# Fitting an antibody to a GreA/GreB-type surface, one side chain at a time

How does an antibody grip a surface where greasy side chains sit among acids and small hydroxyl groups? Covering the hydrocarbon is favorable, but any polar group buried along with it gives up water and needs a new partner. That is the problem posed by this site on a bacterial transcription elongation factor GreA/GreB C-terminal domain-containing protein.

Target sequence: MDFNKLLKQKLIEKREKLIKGLTAAKEARDKAPTAMESHSDTTRSQNERLAVALESELIKLDIIISDFSSSEWKCVELSIGDKALKVCLVPEGFGGEDIGDVKLISSNSPLGSVISGKKKGEEFTFNGQKGKII

Starting antibody Fv: VH: QVQLVESGGGLVKPGGSLRLSCAASGFTFRRNHMTWIRQAPGQGLEWVSYINSNNGKTYYADSVKGRFTISRDNAKNSLFLQMNSLRVEDTAVYYCARVYQRLIFDVWGQGTTVTVSS VL: DIQMTQSPSSLSASVGDRVTITCRASQSISRWLNWYQQKPGKAPKLLIYATLLLQSGVPSRFSGSGSGTDFTLTISSLQPEDFATYYCQQGSQPHVATFGQGTRLEIK

In silico complex, binder last:
């Protein structure tokens, strides 16, 4: 299984969902009445804030996609205790997000540093639990 | 805790040479592209050189091409700039910086001063 | 190479003012525009990357906007520590960076 192909497909799907959401927010903003400034928030203001937030997420995702390379990202399946996890080691600054069922972790994170450089079948210990690269 | 520290600056006559060093700590140096940026007295920022972490390819501004050489030693977490055939217009504070993604310079050193004067 | 032009070259403002600095690229750079702050005698510090994303530790009074060729850095309520020189920088070319000439923000 080439996790890089799967992850790339998941990133593209997330991007498509963000673009649809951004388009919808901009349409809702543009259709909202511009009058009624007696309140701190309006439908127009709420959709503008949503559009800004979605655009920010889209840019962060595009940075991830633009740096995506099979040679840069090491994706593995591992077990810790009785749980199986799919993880990808990513550049500093991107860890802590999930893409589908894949967790993105920094190679400098606690788990990332323990598994970095390990091969399939190798065992490790994390937070007092035994783990293995599957 | 991420830190870059430049050294090796000084006073040198035109035509001379100088080697700058940049010591990195607090991050995985070998995985990061690196760059040099300079600032002449009272002037703005000028990109100087870039080195790719994966393939080691180097790139230079036209103003320094053929005279400066960027290099790195991943075992020592160090970046270097060899400056040859120095000119008065090379007088500047030289910064090393970490390249995050798409030429985002997210960590800078404090700079080291190079003065080229007769 | 892509040229970056900042406007104004300098300005004076008071604490509490809303400040706007603009940056124009000679050709489209999409969203790949970064902003840096530099105080006298100090190294530049990244403020905003990719037009609108705040670097960690940067106060929310800083914001960025724009796309293509025209970009804006805004400080919504100027604080004493914000008096500095501001630079824009394009990251669209694969391995060539270009900085604007800088905008010096002075206390009025």
């Amino acid at each position: 299984m080439d996790f890089n192909k799967l992850l790339k497909q998941k990133l593209i799907e997330k991007r498509e969902k963000l673009i649809k959401g951004l388009t919808a927010a901009k349409e809702a903003r543009d259709k909202a009445p511009t009058a009624m400034e007696s309140h701190s928030d309006t439908t127009r203001s709420q959709n503008e804030r949503l559009a800004v937030a979605l655009e920010s997420e889209l840019i962060k995702l595009d940075i991830i996609i633009s740096d995506f390379s099979s040679s840069e990202w090491k994706c593995v399946e591992l077990s810790i205790g009785d749980k199986a996890l799919k993880v990808c080691l990513v550049p500093e600054g991107f860890g802590g997000e999930d893409i589908g069922d894949v967790k993105l972790i920094s190679s400098n994170s606690p788990l990332g540093s323990v598994i970095s450089g390990k091969k399939k079948g190798e065992e490790f210990t994390f937070n007092g639990q035994k783990g293995k690269i599957i | 805790q991420v830190q870059l520290v430049e050294s090796g600056g000084g006073l040198v006559k035109p035509g001379g040479s100088l080697r700058l060093s940049c010591a990195a700590s607090g991050f995985t140096f070998r995985r990061n592209h690196m760059t040099w940026i300079r600032q002449a007295p009272g002037q703005g920022l000028e990109w100087v050189s870039y080195i790719n972490s994966n393939n080691g390819k180097t790139y230079y501004a036209d103003s320094v091409k053929g005279r400066f050489t960027i290099s790195r030693d991943n075992a020592k977490n160090s970046l270097f700039l060899q400056m040859n055939s120095l000119r008065v217009e090379d007088t500047a504070v030289y910064y090393c910086a970490r390249v995050y993604q798409r030429l985002i310079f997210d960590v800078w050193g404090q700079g080291t001063t190079v003065t080229v004067s007769s | 190479d892509i040229q970056m032009t900042q406007s104004p070259s300098s300005l004076s403002a008071s604490v509490g003012d809303r400040v706007t600095i603009t940056c124009r690229a000679s050709q489209s750079i999409s969203r790949w525009l970064n902003w840096y702050q530099q105080k006298p005698g100090k190294a530049p510090k990244l403020l905003i990357y990719a037009t609108l994303l705040l670097q960690s530790g940067v106060p929310s009074r800083f914001s960025g906007s724009g796309s293509g060729t025209d970009f804006t850095l805004t400080i919504s309520s100027l604080q004493p520590e914000d008096f500095a020189t501001y630079y824009c920088q394009q990251g669209s070319q694969p391995h060539v960076a270009t900085f604007g000439q800088g905008t010096r923000l002075e206390i009025k």

Every structure and outcome here is computed from modelled complexes, and none is measured. H: and L: mark the antibody's heavy and light chains, and residues without a prefix belong to the target. Numbering runs sequentially along each chain and follows no antibody scheme.

The starting design is our first running best. It cannot be placed reliably on the target, so its residues have no known partners.

## Step 1: H:R102S/L:A50L

H:R102S removes a positive charge from CDR-H3, while L:A50L adds bulk to CDR-L2. Compared with the running best, the pair is predicted to reduce affinity. The variant has no reliable pose either, so contacts offer no explanation.

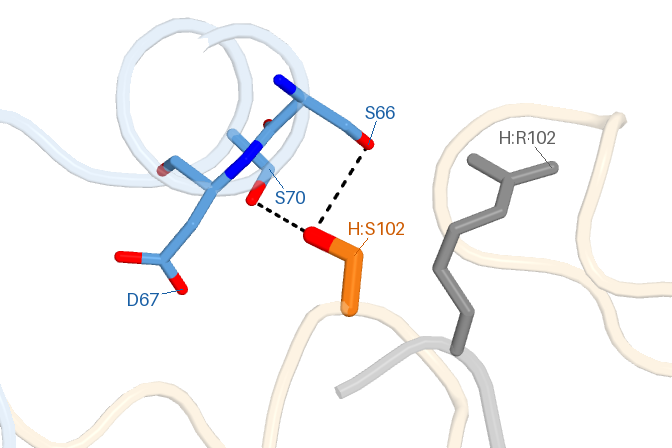
H:R102S near target Ser66, Asp67 and Ser70, with the old side chain gray, the new one orange and target residues blue. Only one of the repeated predictions is pictured each time, with dashes for its possible hydrogen bonds; a bond that most other predictions lack is treated as absent in the text.

## Step 2: H:N54K/L:Y49R

These changes put positive charges in place of a CDR-H2 amide and a light-chain framework ring. The predicted effect on binding is a reduction. Placement stays uncertain, and both changes are dropped.

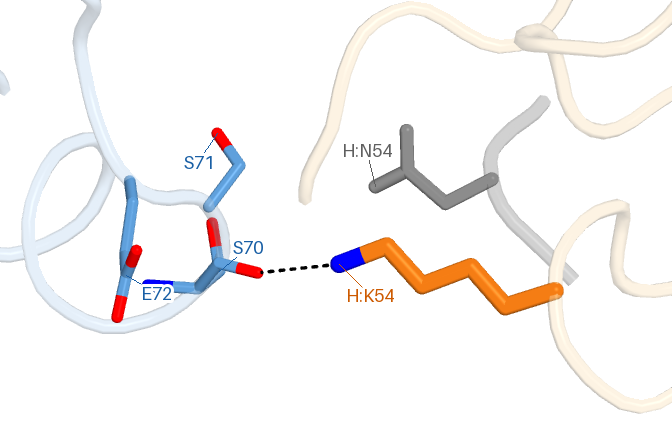
H:N54K with target Ser70, Ser71 and Glu72.

## Step 3: H:F27I

In CDR-H1, aromatic H:Phe27 becomes a branched but still hydrophobic isoleucine. The modelled binder performs about like the running best. No dependable pose emerges, and phenylalanine stays.

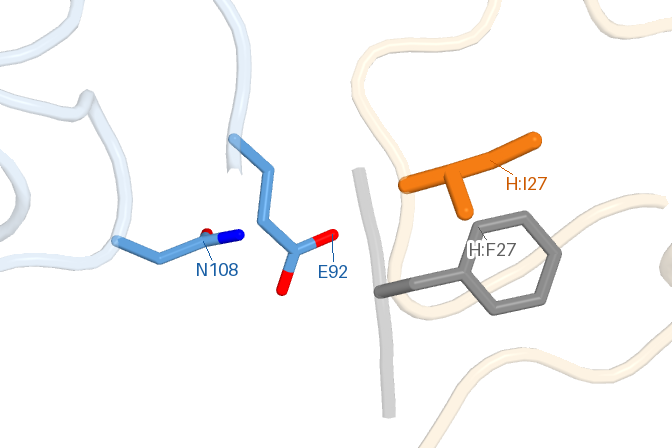
H:F27I with target Glu92 and Asn108.

## Step 4: H:T28S

Next door, H:Thr28 loses a methyl group and keeps its hydroxyl. The model estimates that binding is essentially unchanged. With neither version placed, this says little about the position, and threonine stays.

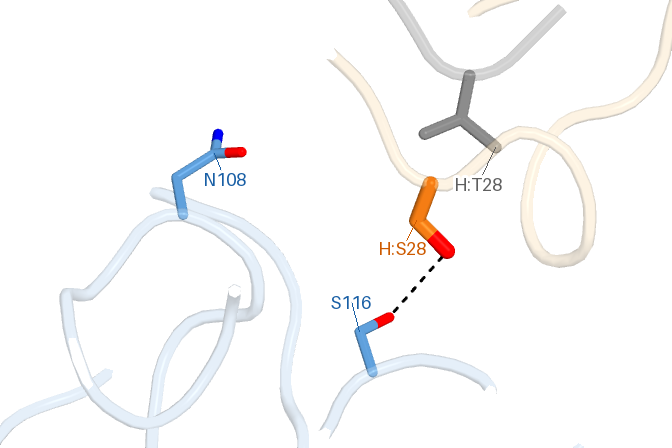
H:T28S with target Asn108 and Ser116.

## Step 5: H:R98K/L:Y49N/L:L53T

One base replaces another in CDR-H3, while framework L:Tyr49 and CDR-L2's L:Leu53 become smaller and more polar. The variant is predicted to bind more loosely than the running best. It remains unplaced, and no single change can be blamed.

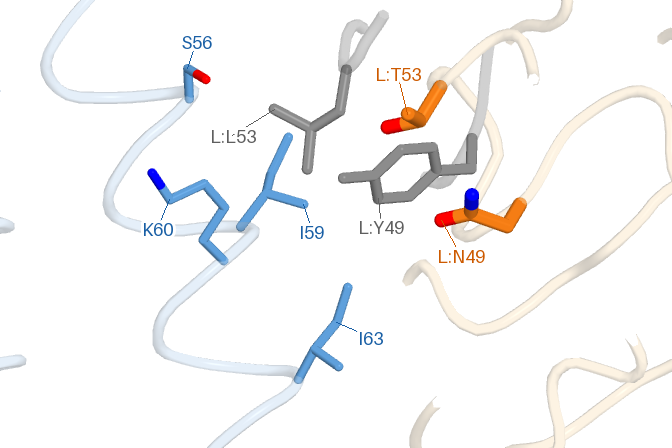
L:L53T and L:Y49N with target Ser56, Ile59, Lys60 and Ile63.

## Step 6: H chain unchanged, L:L53F

Here L:Leu53 becomes a larger, flatter phenylalanine. The change is predicted to lower affinity. Leucine has now fared better than both alternatives, though without a pose the reason is unknown.

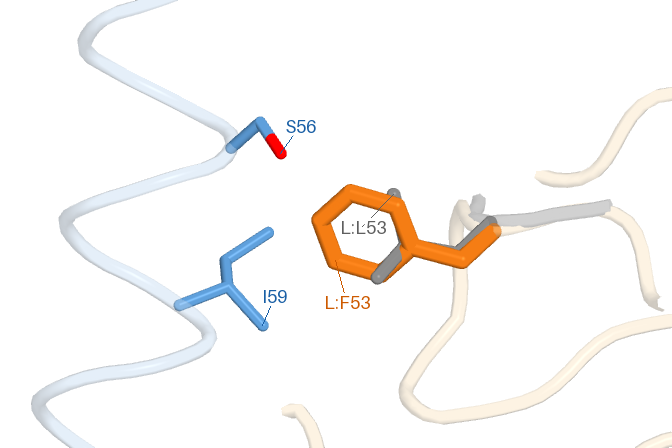
L:L53F with target Ser56 and Ile59, the old binder laid onto the new pose.

## Step 7: H:N52S/H:Y100R/L:W32F

This set shortens a CDR-H2 side chain, swaps a CDR-H3 tyrosine for arginine and shrinks a CDR-L1 ring. Judged against the running best, the computed effect is weaker binding. There is still no trustworthy interface to interpret.

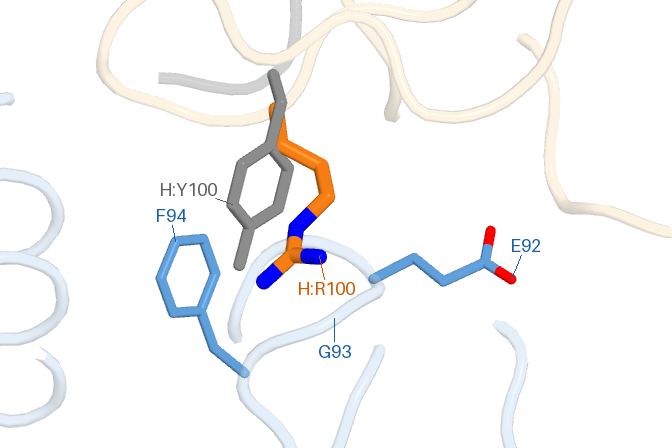
H:Y100R with target Glu92, Gly93 and Phe94.

## Step 8: H:R31N/L:A50F

CDR-H1 trades an arginine for a short amide, and CDR-L2 gains a ring. The modelled binder underperforms the running best. Its position is again unresolved, and neither change is kept.

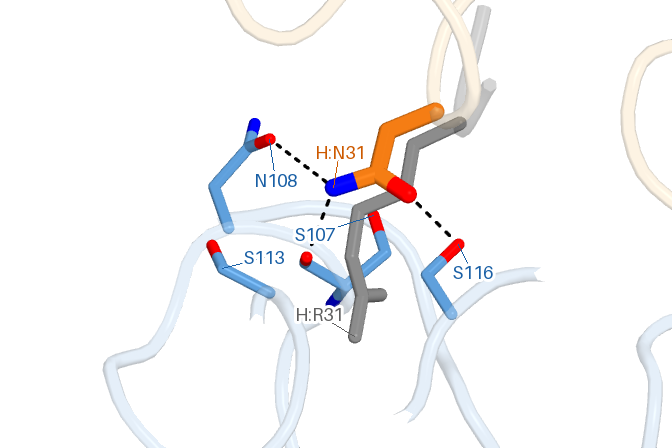
H:R31N with target Ser107, Asn108, Ser113 and Ser116, the old binder laid onto the new pose.

## Step 9: H:Y100D

H:Tyr100 becomes a small, acidic aspartate. The model estimates diminished binding, with no settled pose to show why. The starting design remains the running best.

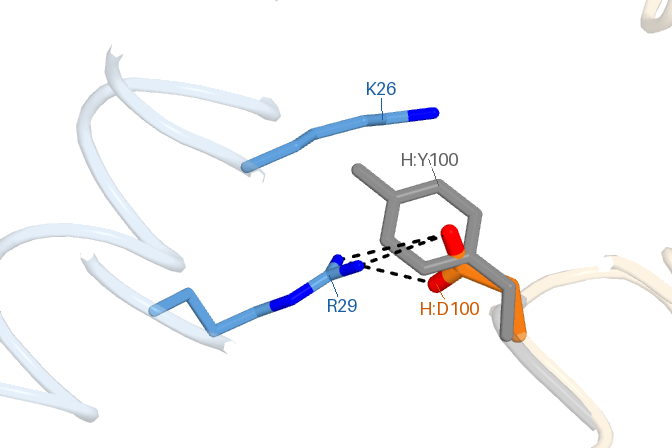
H:Y100D with target Lys26 and Arg29, the old binder laid onto the new pose.

## Step 10: H:N55Q/H:Y100M

H:Asn55 in CDR-H2 grows by one carbon, and H:Tyr100 becomes a flexible, nonpolar methionine. The variant is predicted to bind more tightly and becomes the running best.

Now there is a pose to read. H:Met100 grazes Phe94, while H:Gln55 has no lasting target contact. An uncharged side chain may suit the neighborhood of that ring, which would fit the results with arginine and aspartate. Still, the contact is faint, and neither change is tested alone.

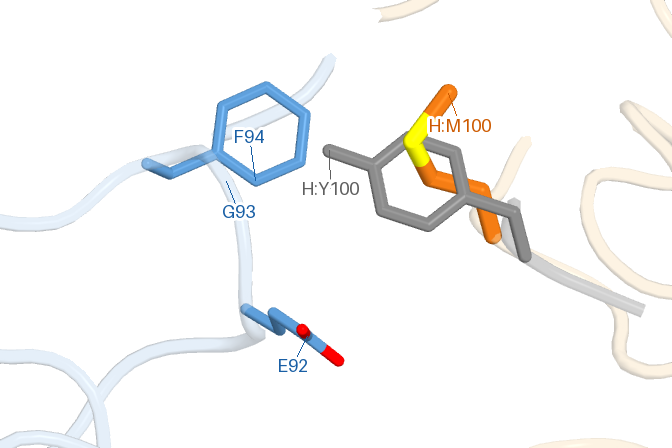
H:Y100M with target Glu92, Gly93 and Phe94.

## Step 11: H:N32H/H:N54G/H:Q101G

H:Asn32 and H:Asn54 have no consistent partners. H:Gln101 in CDR-H3 lies against Ile63, Ser66 and Asp67 and hydrogen-bonds to Ser66, Asp67 and Ser70. Together, the changes are predicted to enhance affinity, and all are carried forward.

H:His32 rests on Pro91 and hydrogen-bonds to Glu92. H:Gly54 just brushes Glu72, and H:Gly101 only skims Ile63, Ser66, Asp67 and Phe94. Meanwhile, H:His33 gains a hydrogen bond to Asp67 and contact with Ser70, and H:Arg102 reaches Ile63. Removing the glutamine may let its neighbors approach the helix, though the credit belongs to the whole set. Even a well-connected residue can be replaceable.

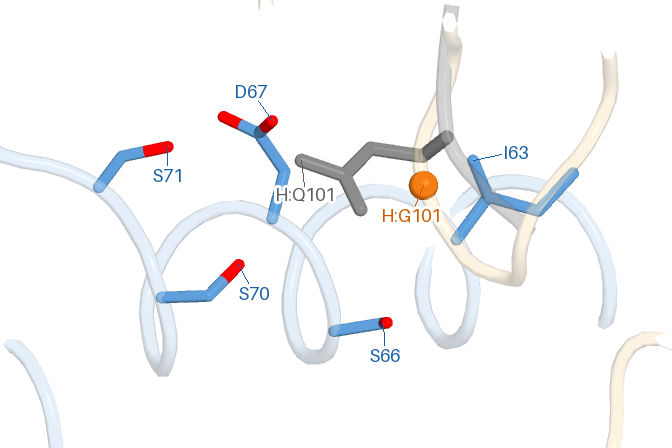
H:Q101G with target Ile63, Ser66, Asp67, Ser70 and Ser71.

## Step 12: H:T28Y/L:A50W

Both positions receive large rings. H:Thr28 currently hydrogen-bonds to Glu92 through backbone and side chain and leans on Ser107, while L:Ala50 lightly touches Ile59. The predicted effect is a reduction in binding.

The pose shifts. L:Trp50 covers Glu55, Ser56 and Ile59, but H:Tyr28 holds no steady contact. The added packing apparently fails to make up for the lost Glu92 bonds, although either ring could be driving the shift.

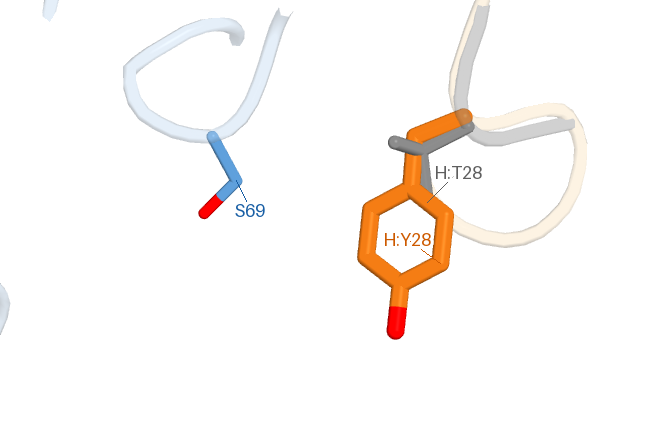
H:T28Y with target Ser69, the old binder laid onto the new pose.

## Step 13: H:R31L/H:R102D/L:W32D

H:Arg31 sits against Pro91. H:Arg102 contacts Ile63 and Ser66, with a backbone hydrogen bond to the serine, and L:Trp32 spans Ile59, Asp62 and Ile63. The modelled binder falls far below the running best.

The reliable pose disappears. Plausibly, the new aspartates give up hydrophobic contact and bring negative charge toward a helix already carrying Asp62 and Asp67. The leucine's share cannot be separated out.

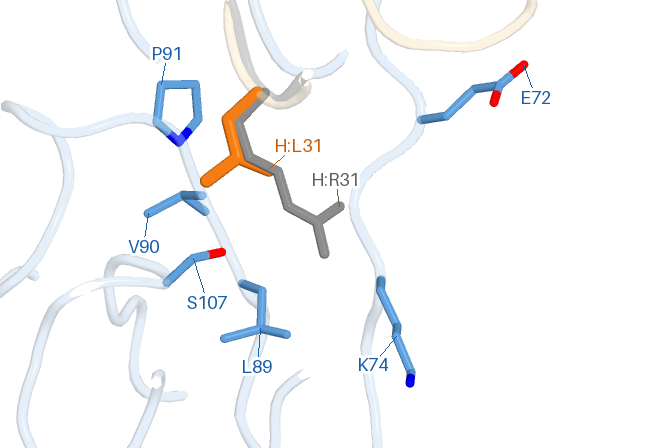
H:R31L with target Glu72, Lys74, Leu89, Val90, Pro91 and Ser107, the variant laid onto the earlier design's pose.

## Step 14: L:R31L

In CDR-L1, L:Arg31 forms a salt bridge with Glu55 and lies along Ile59. With leucine in its place, the model estimates a large loss of binding.

L:Leu31 still touches Ile59, but the salt bridge is gone, and L:Leu52 loses its own contact with Ile59. Arginine seems to do two jobs, offering a hydrocarbon stem to the isoleucine and a charged tip to the glutamate. Leucine can do only the first.

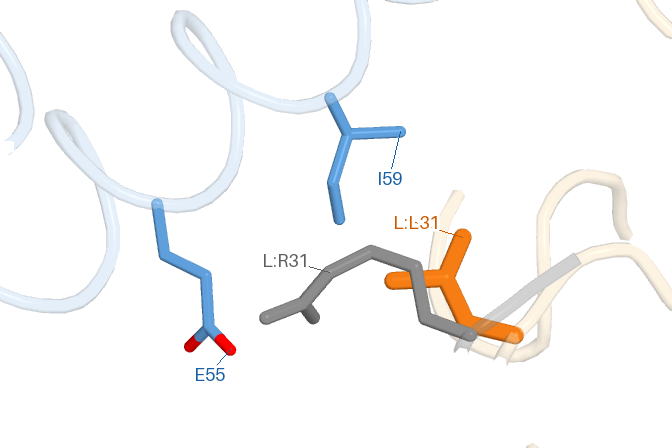
L:R31L with target Glu55 and Ile59.

## Step 15: H:T28K/L:R31V

These changes replace the threonine bonded to Glu92 and the arginine paired with Glu55. The variant is predicted to bind more loosely than the running best.

H:Lys28 keeps contact with Ser107 but makes no bond to Glu92, despite its opposite charge. L:Val31 keeps Ile59 and forfeits the salt bridge. Both lost polar links probably matter, though the contacts do not explain why the drop is milder than with L:R31L alone.

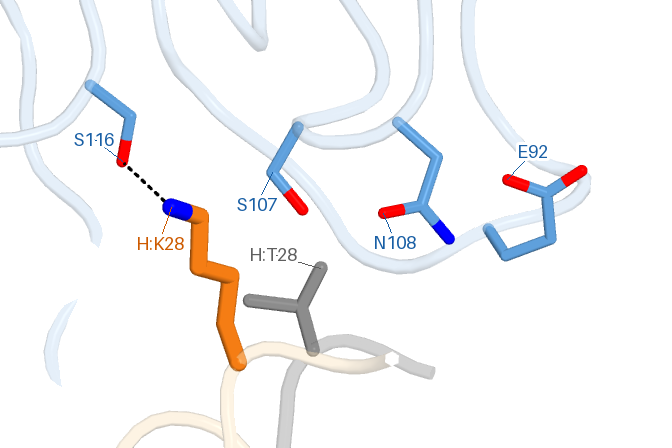
H:T28K with target Glu92, Ser107, Asn108 and Ser116.

## Step 16: H:R31M

H:Arg31, which contacts Pro91 and has no salt bridge, becomes methionine. The change is predicted to enhance affinity, giving a new running best.

H:Met31 stretches across Leu89, Val90 and Pro91. H:Arg30 gains a hydrogen bond to Ser116, while H:Arg102 loses contact with Ile63. A flexible, uncharged chain probably suits this nonpolar patch better than arginine does. Leucine's showing in step 13 is no fair comparison, since two aspartates came with it.

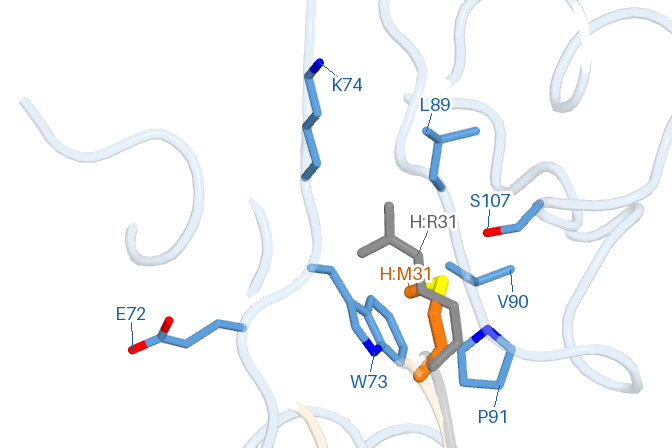
H:R31M with target Glu72, Trp73, Lys74, Leu89, Val90, Pro91 and Ser107.

## Step 17: H:F27K

H:Phe27, in only glancing contact with Glu92, becomes lysine. The computed effect on binding is a reduction, so phenylalanine stays.

H:Lys27 finds no stable partner. H:Arg98 gains a salt bridge with Glu92, but H:Thr28 and H:His32 lose their hydrogen bonds to it. A hydrophobic residue here may support the shape of CDR-H1, which would also fit isoleucine's neutral result in the unplaced starting design.

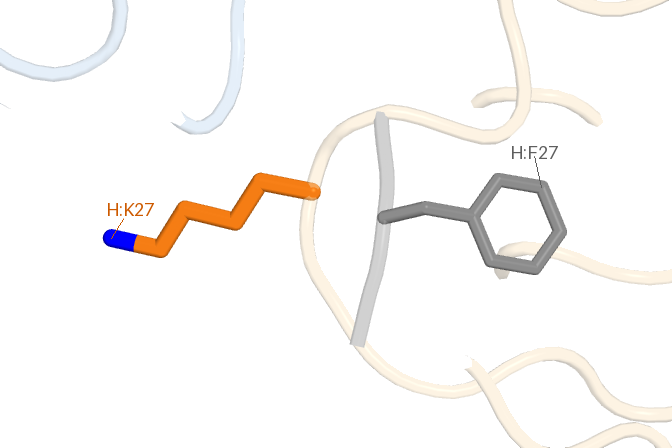
H:F27K, the old binder laid onto the new pose, with no target residue close enough to draw.

## What this target asks of a binder

The best design overall comes from step 16 and carries H:R31M/H:N32H/H:N54G/H:N55Q/H:Y100M/H:Q101G. It is predicted to bind far better than the start, with moderate confidence in the modelled interface.

Final sequence: VH: QVQLVESGGGLVKPGGSLRLSCAASGFTFRMHHMTWIRQAPGQGLEWVSYINSGQGKTYYADSVKGRFTISRDNAKNSLFLQMNSLRVEDTAVYYCARVMGRLIFDVWGQGTTVTVSS VL: DIQMTQSPSSLSASVGDRVTITCRASQSISRWLNWYQQKPGKAPKLLIYATLLLQSGVPSRFSGSGSGTDFTLTISSLQPEDFATYYCQQGSQPHVATFGQGTRLEIK

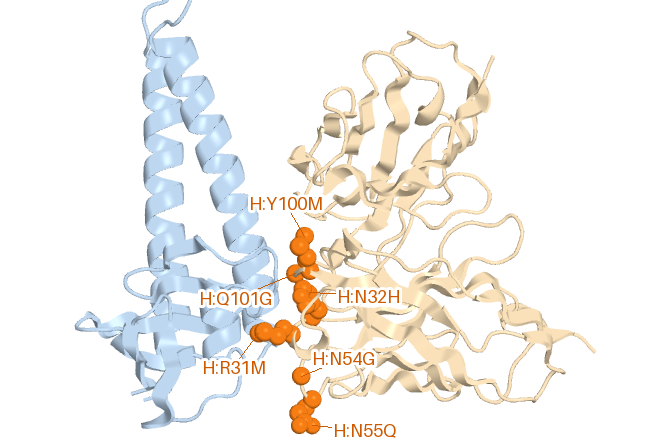
The final complex, with the target pale blue, the binder pale orange and side chains that differ from the start as orange spheres.

Around the target's strand and loops, the predictions favor a flexible nonpolar side chain at H:31 for Leu89, Val90 and Pro91. Beside it, they favor hydrogen-bond donors for Glu92, supplied by H:Thr28 and H:His32, with a hydrophobic H:27 as likely support. H:Arg30 bonds to Ser116, and H:His33 now bonds to Ser70 and Ser71.

Along the helix, they favor arginine at L:31 for Glu55 and hydrophobic cover for Ile59 and Ile63, provided by L:Trp32, L:Tyr49, L:Leu52, L:Leu53 and H:Ile104. H:Arg102 holds Ser66 through its backbone. Methionine at H:100 and glycine at H:101 belong to favored combinations, but their separate worth is unknown.

The predictions argue against removing the Glu55 salt bridge or disturbing the bonds to Glu92. More tentatively, they discourage acids facing the helix, charge at H:100 and bulk at H:28 or L:50. On this surface, a positive charge appears to earn its place when it reaches an acid without displacing the partners already there.